Nanobody variants against TnpV from Eubacteriales

The starting design was a 122-residue nanobody (VHH), modelled against the TnpV protein of Eubacteriales with its CDR3 lying across a largely helical surface.

Target sequence: MQKLAPHYTDEKTGIAYTLVGDYYLPDFSLAVESEPQEEYVIGRYGRMRANYLKNHRRTLYSGLLMSGKLHEHLHEVEERAMRQVEDIVQHFAKTEGTDERLKAENQMRWVGLMNNYRHCAEEIVLKEVVFE

Starting nanobody: QVQLQESGGGLVQAGGSLRLSCAVSGSISRIEAVDWYRQAPGKQRELVASLQSDGTANYADSVKGRFTITRDNAKNTVYLQMNSLKPEDTAVYYCHADVSNAGNGPRLDDYWGQGTQVTVSS

Modelled complex:
Amino acid sequence: MQKLAPHYTDEKTGIAYTLVGDYYLPDFSLAVESEPQEEYVIGRYGRMRANYLKNHRRTLYSGLLMSGKLHEHLHEVEERAMRQVEDIVQHFAKTEGTDERLKAENQMRWVGLMNNYRHCAEEIVLKEVVFE
Amino acid sequence: QVQLQESGGGLVQAGGSLRLSCAVSGSISRIEAVDWYRQAPGKQRELVASLQSDGTANYADSVKGRFTITRDNAKNTVYLQMNSLKPEDTAVYYCHADVSNAGNGPRLDDYWGQGTQVTVSS
């Protein structure tokens, strides 16, 4: 079983994180003086993450909510999930030869294959990232 | 099932405005959010704006202050008002909806429109 890294630092914000159970949580470090954080758009995976936390991870949900970090967490999950779905879809397409030539020659088949790849990728990412 | 039909795209000069419409039909009472995505050639599809069923609207940083998402419940239509358009806004715009499924816990089923082209000339 592959281990997650015990620590990492977000290069964009400078915030260090420590793996606690299945989640990276920010370390108790000195607050970085900065501009107010921008609001984050939350899409499909962040919405499902929120639903999952409310129903199946209530202690984590309450902790994130009371610390004011829920929106940031949902955004992080949204971004990670979107990136992983796209990466997996591209991997399937490359492995099976579903390229621009196929799209030009048989658009209906190309669309069908790409939709199947996306469906499969989403099932993986929901299980491993969103509903963990 | 939910069906989504976009309209209102077209060609506009930089600095101009367009209003996109997404007509929503079918089992609309279970819709939790309606979103607008866009995809420029050779780029990944990106989330632009979201309107949750409780009326909460959120926007990507690249469009904040220029785009507004609204809903007309009488017409079952969601709008994206796009002002101060830039050539970088050129893309196919897609309407998207997340729909709750009773008994399926946190999982949402999603539906997509066919897309409408927006082209912003300099």
């Amino acid at each position: 079983m592959q281990k997650l890294a015990p620590h990492y630092t977000d290069e964009k914000t400078g915030i260090a994180y420590t793996l606690v159970g299945d989640y990276y949580l920010p370390d108790f470090s000195l607050a970085v003086e900065s501009e107010p954080q921008e609001e984050y758009v939350i899409g499909r995976y962040g919405r499902m993450r929120a639903n999952y936390l409310k129903n199946h991870r209530r202690t984590l949900y309450s902790g994130l909510l009371m610390s004011g970090k829920l929106h940031e967490h949902l955004h992080e999950v949204e971004e990670r999930a979107m990136r992983q779905v796209e990466d997996i879809v591209q991997h399937f397409a490359k492995t099976e030869g579903t390229d621009e030539r196929l799209k030009a020659e048989n658009q209906m088949r190309w669309v069908g294959l790409m939709n199947n790849y996306r469906h499969c990728a989403e099932e993986i990412v929901l299980k491993e990232v969103v509903f963990e | 099932q939910v069906q989504l039909q976009e309209s209102g795209g077209g060609l506009v000069q930089a600095g101009g405005s367009l209003r996109l419409s997404c007509a929503v039909s079918g089992s609309i009472s279970r819709i939790e959010a309606v979103d607008w995505y866009r995809q420029a050639p050779g780029k990944q599809r990106e989330l632009v704006a979201s309107l949750q069923s409780d009326g909460t609207a959120n926007y990507a940083d690249s469009v904040k202050g220029r785009f507004t998402i609204t809903r007309d419940n009488a017409k079952n239509t969601v709008y994206l008002q796009m002002n101060s358009l830039k050539p970088e806004d050129t893309a196919v715009y897609y309407c998207h909806a997340d729909v709750s499924n009773a008994g399926n816990g946190p999982r949402l089923d999603d539906y997509w429109g066919q897309g409408t082209q927006v082209t912003v000339s300099s």

Numbering runs sequentially along each chain and follows no antibody scheme. Every structure and binding outcome here was computed; nothing was measured.

The nanobody gathered around the target's R44 and R47. Its D35 (CDR1) formed a salt bridge with R47, D110 (CDR3) with R44, and D98 (CDR3) with both, while A33 and S50 also met R47. Further along CDR3, P106 and L108 lay against the target and R107 paired with target E123. In CDR2, N58 rested on target V41. Each variant was built on the running best, at first this design, and compared with it.

1. N58S+D98E gave a large predicted loss. N58 had rested on target V41 and D98 had bridged target R44 and R47, but the variant could not be placed reliably. Glutamate keeps the charge and reaches further, which may have spoiled the bridging geometry, although the smaller serine could also have mattered.

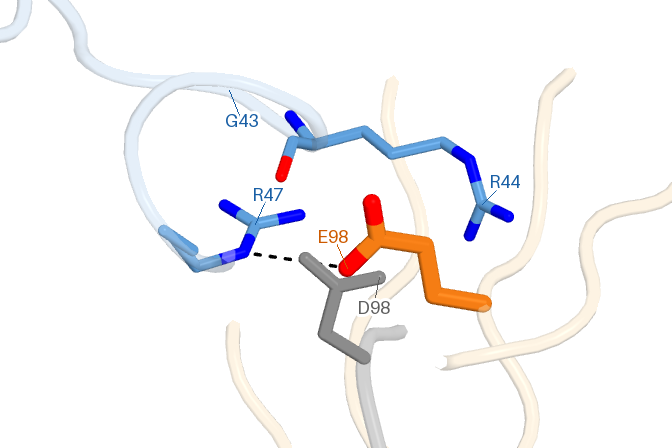
D98E beside target G43, R44 and R47, with the old side chain gray, the new one orange and target residues blue. Only one of the repeated predictions is pictured each time, with dashes for its possible hydrogen bonds; the discussion ignores those that don't recur across predictions.

2. D35T+Y59E+D110Y underperformed badly in silico, and no dependable binding arrangement emerged. The swaps removed the acids that had paired with target R47 and R44, which plausibly left those arginines short of countercharge. Y59, in CDR2, had only grazed target V41.

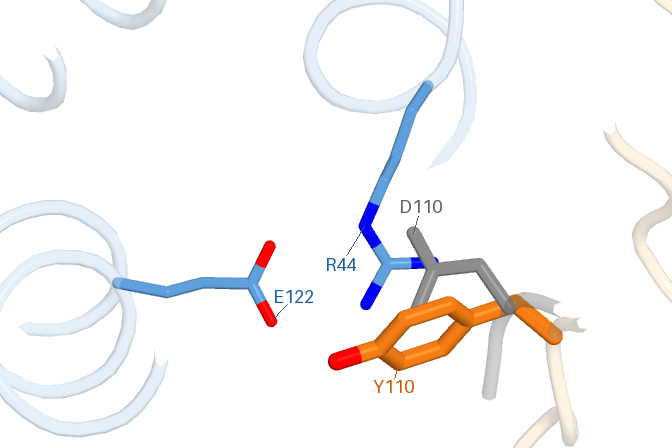
D110Y with target R44 and E122.

3. N58L+Y59V+L108Q was predicted to bind more weakly. Positions 58 and 59 met target V41 much as before. Q108 kept the backbone hydrogen bond to target R44 but lost leucine's packing on M48, a greasy neighbour that probably suited an amide less well. The binder's P106 also left target Y52 and H56, and its Q44 left target E86.

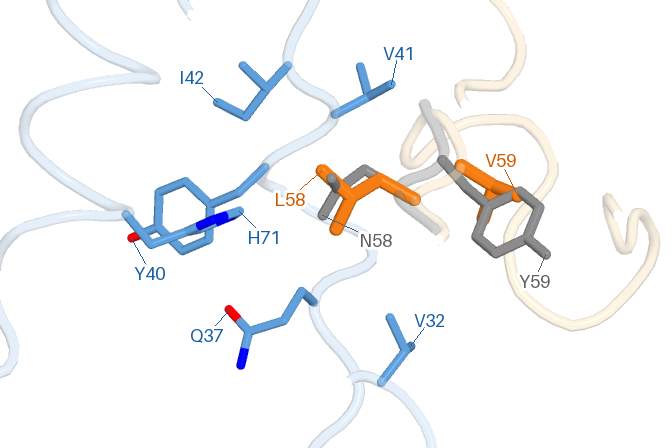
N58L and Y59V near target V32, Y40, V41, I42 and H71.

4. N58R+P106A produced a predicted gain and became the running best. The longer R58 kept target V41 and also reached H71. A106 still lay on target N51, Y52 and F131, without proline's contact with H56 or its backbone hydrogen bond to N51. The nanobody shifted: its E32 hydrogen-bonded to target N51, L108 gained target R47, H96 left target R44, and D110 moved away from the like charge of target E122. Either the added reach or the repositioning may have helped.

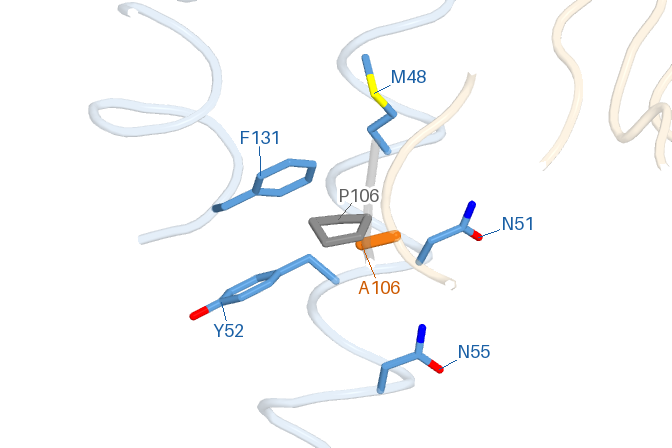
P106A among target M48, N51, Y52, N55 and F131.

5. For D35E+L108F, the predicted effect was strongly negative, with no trustworthy model of the complex. D35 had paired with target R47, and L108 had fitted against R47 and M48. Both replacements kept the general chemistry but were larger, so crowding around that arginine was a possible cause.

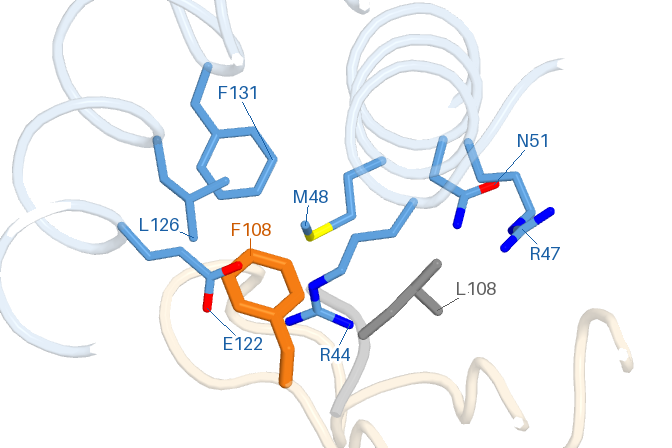
L108F with target R44, R47, M48 and their neighbours.

6. R58Y+A106P was predicted to bind far more weakly. Y58 still lay on target V41 and H71, and the restored proline met target N51, Y52 and F131 as alanine had. The contacts did not explain the loss.

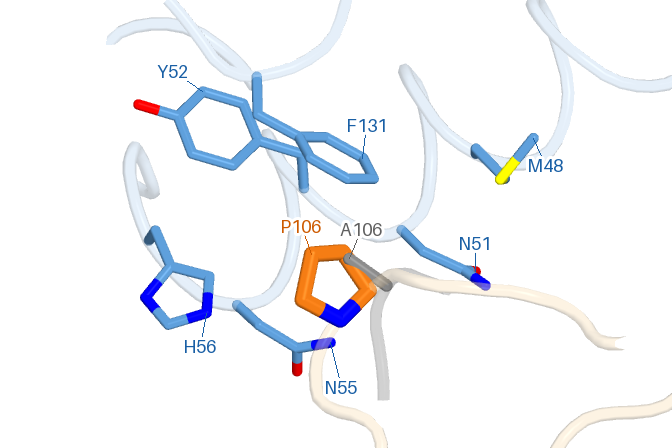
A106P beside target M48, N51, Y52, N55, H56 and F131.

7. A33S+D35P+R107S brought a large predicted loss and left the binder's placement uncertain. A33 had lain against target R47, while D35 and R107 had formed salt bridges with target R47 and E123. The new residues could supply neither charge, and proline may also have distorted the backbone at position 35.

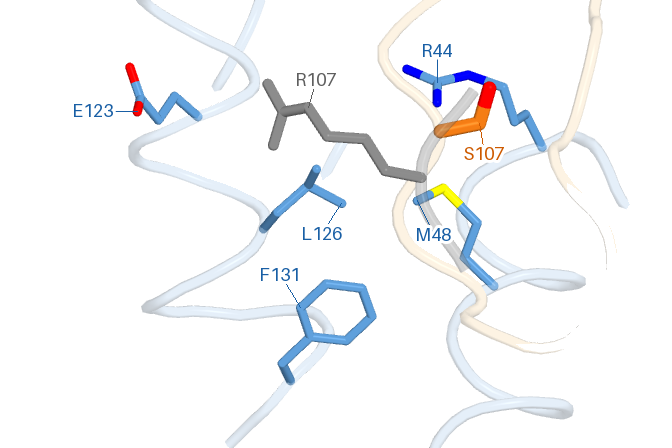
R107S near target R44, M48, E123, L126 and F131.

8. G55S+A57L+R58Y, all in CDR2, underperformed by a wide margin in silico. The nanobody sat differently, and Y58 kept target V41 but lost H71. Positions 55 and 57, previously without steady partners, now only brushed the target, S55 at D27 and L57 at Q37 and E38. Their added bulk apparently gained little.

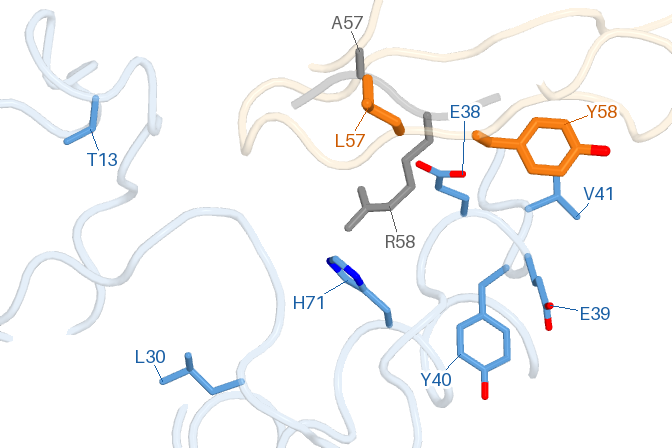
R58Y and A57L near target E38, E39, Y40, V41 and H71.

9. With R58Y+L108I, predicted binding was much weaker. In a different orientation, Y58 lost target H71 and hardly reached V41. I108 retained the backbone hydrogen bond to target R44 but no longer lay on R47 or M48. Isoleucine branches closer to the backbone than leucine and may have fitted less well, though the tyrosine could equally have been responsible.

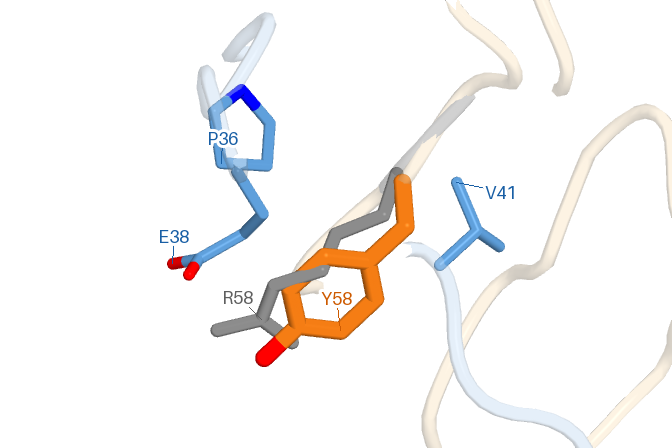
R58Y with target P36, E38 and V41.

10. D98T+D109T had a strongly negative predicted effect, and the complex could not be modelled with confidence. D109 had only skimmed target R44, whereas D98 had formed salt bridges with both R44 and R47. The loss of that central charge was the likelier cause.

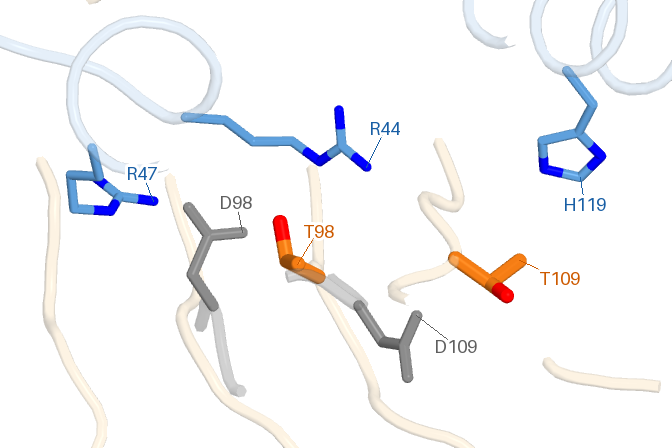
D98T and D109T beside target R44, R47 and H119.

11. R58W+D98Y led to a large predicted loss, with no reliable placement. Bulky rings replaced the flexible arginine at target V41 and H71 and the small acid at target R44 and R47. A longer acid, a small polar residue and an aromatic had now all fared poorly at position 98, always alongside another swap, suggesting that both size and charge mattered there.

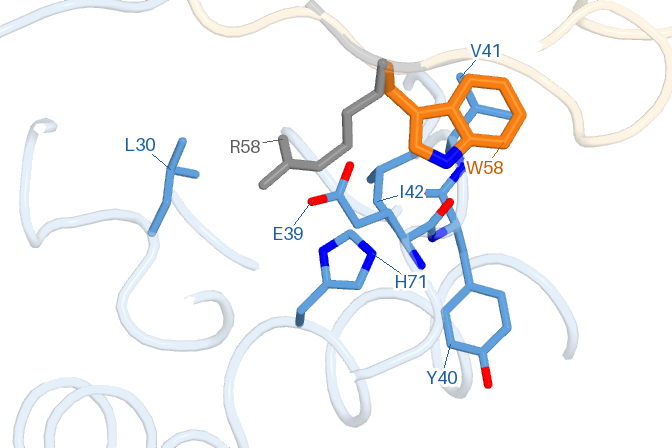
R58W near target E39, Y40, V41, I42 and H71.

12. G105N+A106S outperformed the running best in silico and replaced it. G105 had made only glancing contact with target N51 and N55; N105 lay against N55 and hydrogen-bonded to it through both backbone and side chain. S106 kept alanine's packing on target N51, Y52 and F131 and also hydrogen-bonded to N55. These small polar side chains probably suited the target's amide, but their contributions were not separated.

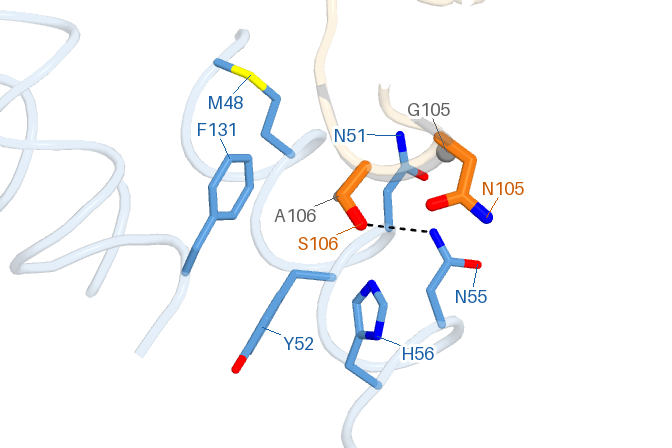
G105N and A106S among target N51, Y52, N55 and F131.

13. S50N+D109F+D110Y was predicted to bind more weakly. N50 lost serine's hydrogen bond to target R47. Y110 stayed on target R44 without the salt bridge and gained a backbone hydrogen bond to H119. The nanobody adopted another orientation, with F109 on target V20 and L25, and this new hydrophobic contact apparently did not repay the lost polar ones.

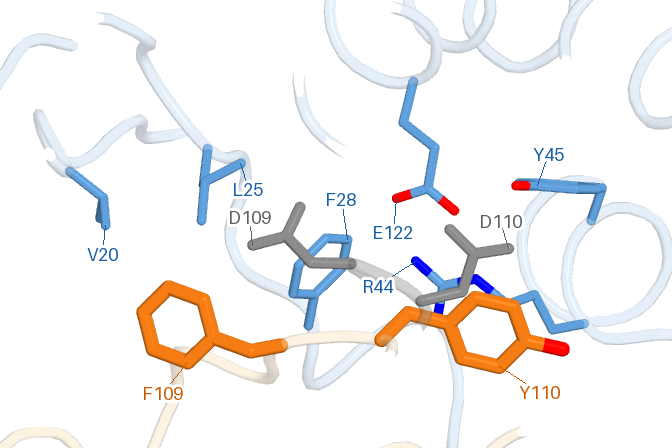
D110Y and D109F near target V20, L25, R44 and E122.

14. N105G+D110F+Y111W gave a predicted gain and became the running best. F110 gave up the salt bridge to target R44 but packed on R44, R118, H119 and E122, with a backbone hydrogen bond to H119. W111 lay on target N115 and H119, where tyrosine had made no steady contact. Rings can pack against histidine and the stems of long charged side chains, which may explain the fit. As the nanobody shifted, framework Y37 met target E78 and M82, and framework R45 met target E86. The gain came even though G105 lost target N55, and S106 and E32 lost contacts around target N51.

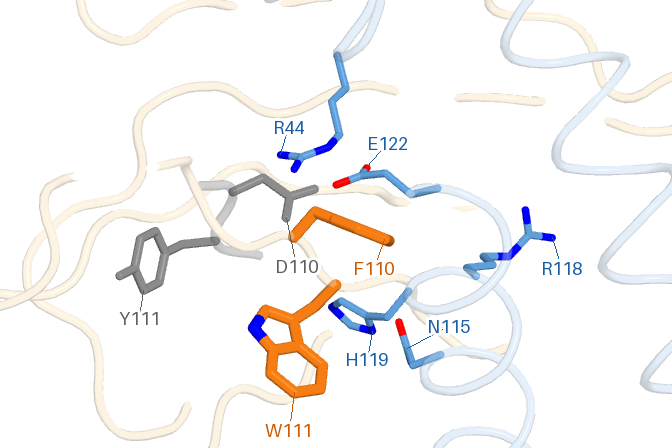
D110F and Y111W against target R44, N115, R118, H119 and E122.

15. The predicted effect of Y59N+H96Y was strongly negative. H96 had by then returned to target R44, and Y96 packed there too, while position 59 remained marginal. The clearer changes lay elsewhere: the binder's R45 lost its packing and salt bridge with target E86, and R58 lost a hydrogen bond to target H71. The larger ring may have nudged the nanobody away from these partners.

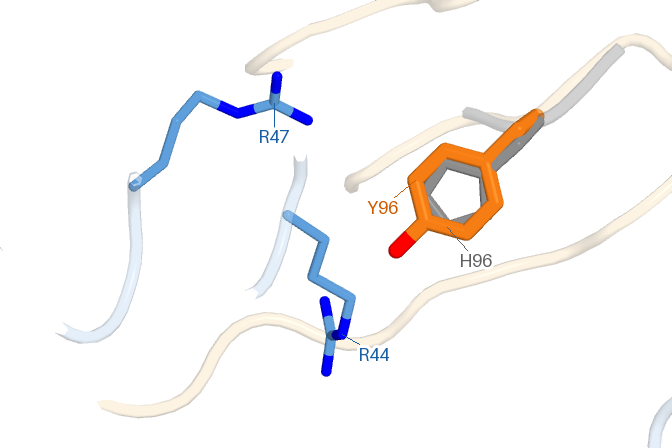
H96Y beside target R44 and R47.

16. A33E+W111L underperformed heavily in silico and yielded no convincing complex. A33 had lain directly against target R47, where glutamate may have lacked room despite its complementary charge. Leucine also offered less surface than the tryptophan that had covered target N115 and H119.

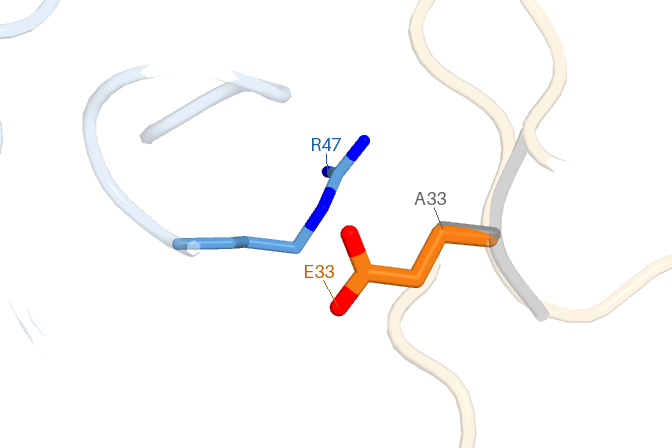
A33E with target R47.

17. R58Y+F110S was predicted to bind far more weakly, and its position on the target was unresolved. R58 had packed on target V41 and hydrogen-bonded to H71. Serine was probably too small to replace the ring spanning target R44, R118, H119 and E122, but every variant with Y58 had lost heavily, so neither swap could be singled out.

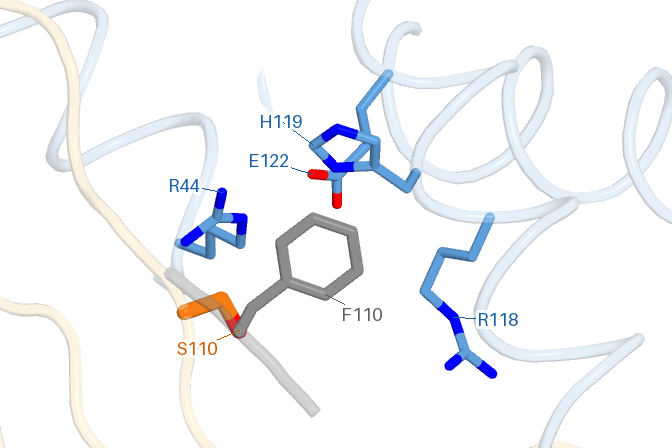
F110S among target R44, R118, H119 and E122.

Variant 14 was the best overall, a large predicted gain over the start with a confidently modelled interface. It carried N58R+P106S+D110F+Y111W, position 105 having returned to glycine.

Final nanobody: QVQLQESGGGLVQAGGSLRLSCAVSGSISRIEAVDWYRQAPGKQRELVASLQSDGTARYADSVKGRFTITRDNAKNTVYLQMNSLKPEDTAVYYCHADVSNAGNGSRLDFWWGQGTQVTVSS

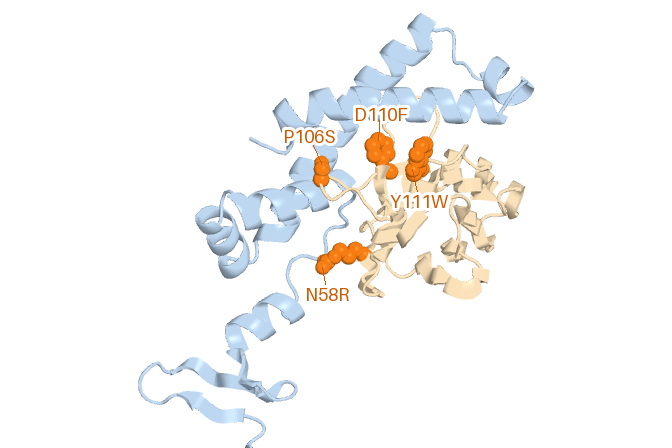
The whole final complex, with the target pale blue, the binder pale orange and the side chains that differ from the start as orange spheres.

The predictions favored a binder anchored on target R44 and R47 by short acids at positions 35 and 98, supported by a small A33, a hydrogen-bonding S50 and H96. They favored R107 opposite target E122 and E123, leucine at 108, and a long, flexible arginine at 58 spanning target V41 and H71. Small residues at 106 featured in the gains, though S106 was not a main contact in the end.

Along the target helix bearing N115, R118, H119 and E122, the predictions favored F110 together with W111. An aromatic at 110 was no guarantee, since both variants with Y110 lost. The framework extended the final interface, with Y37 on target E78 and M82, R45 on E86, L47 on V41, I42 and E78, W112 on M82, N115 and R118, and Q114 on K103 and Q107.

The predictions disfavored replacing D35 or D98, even with glutamate, enlarging A33 or H96, exchanging L108, putting an aromatic at 58, and shrinking F110 or W111. Because every variant combined swaps, these preferences were inferred from patterns, and none was isolated.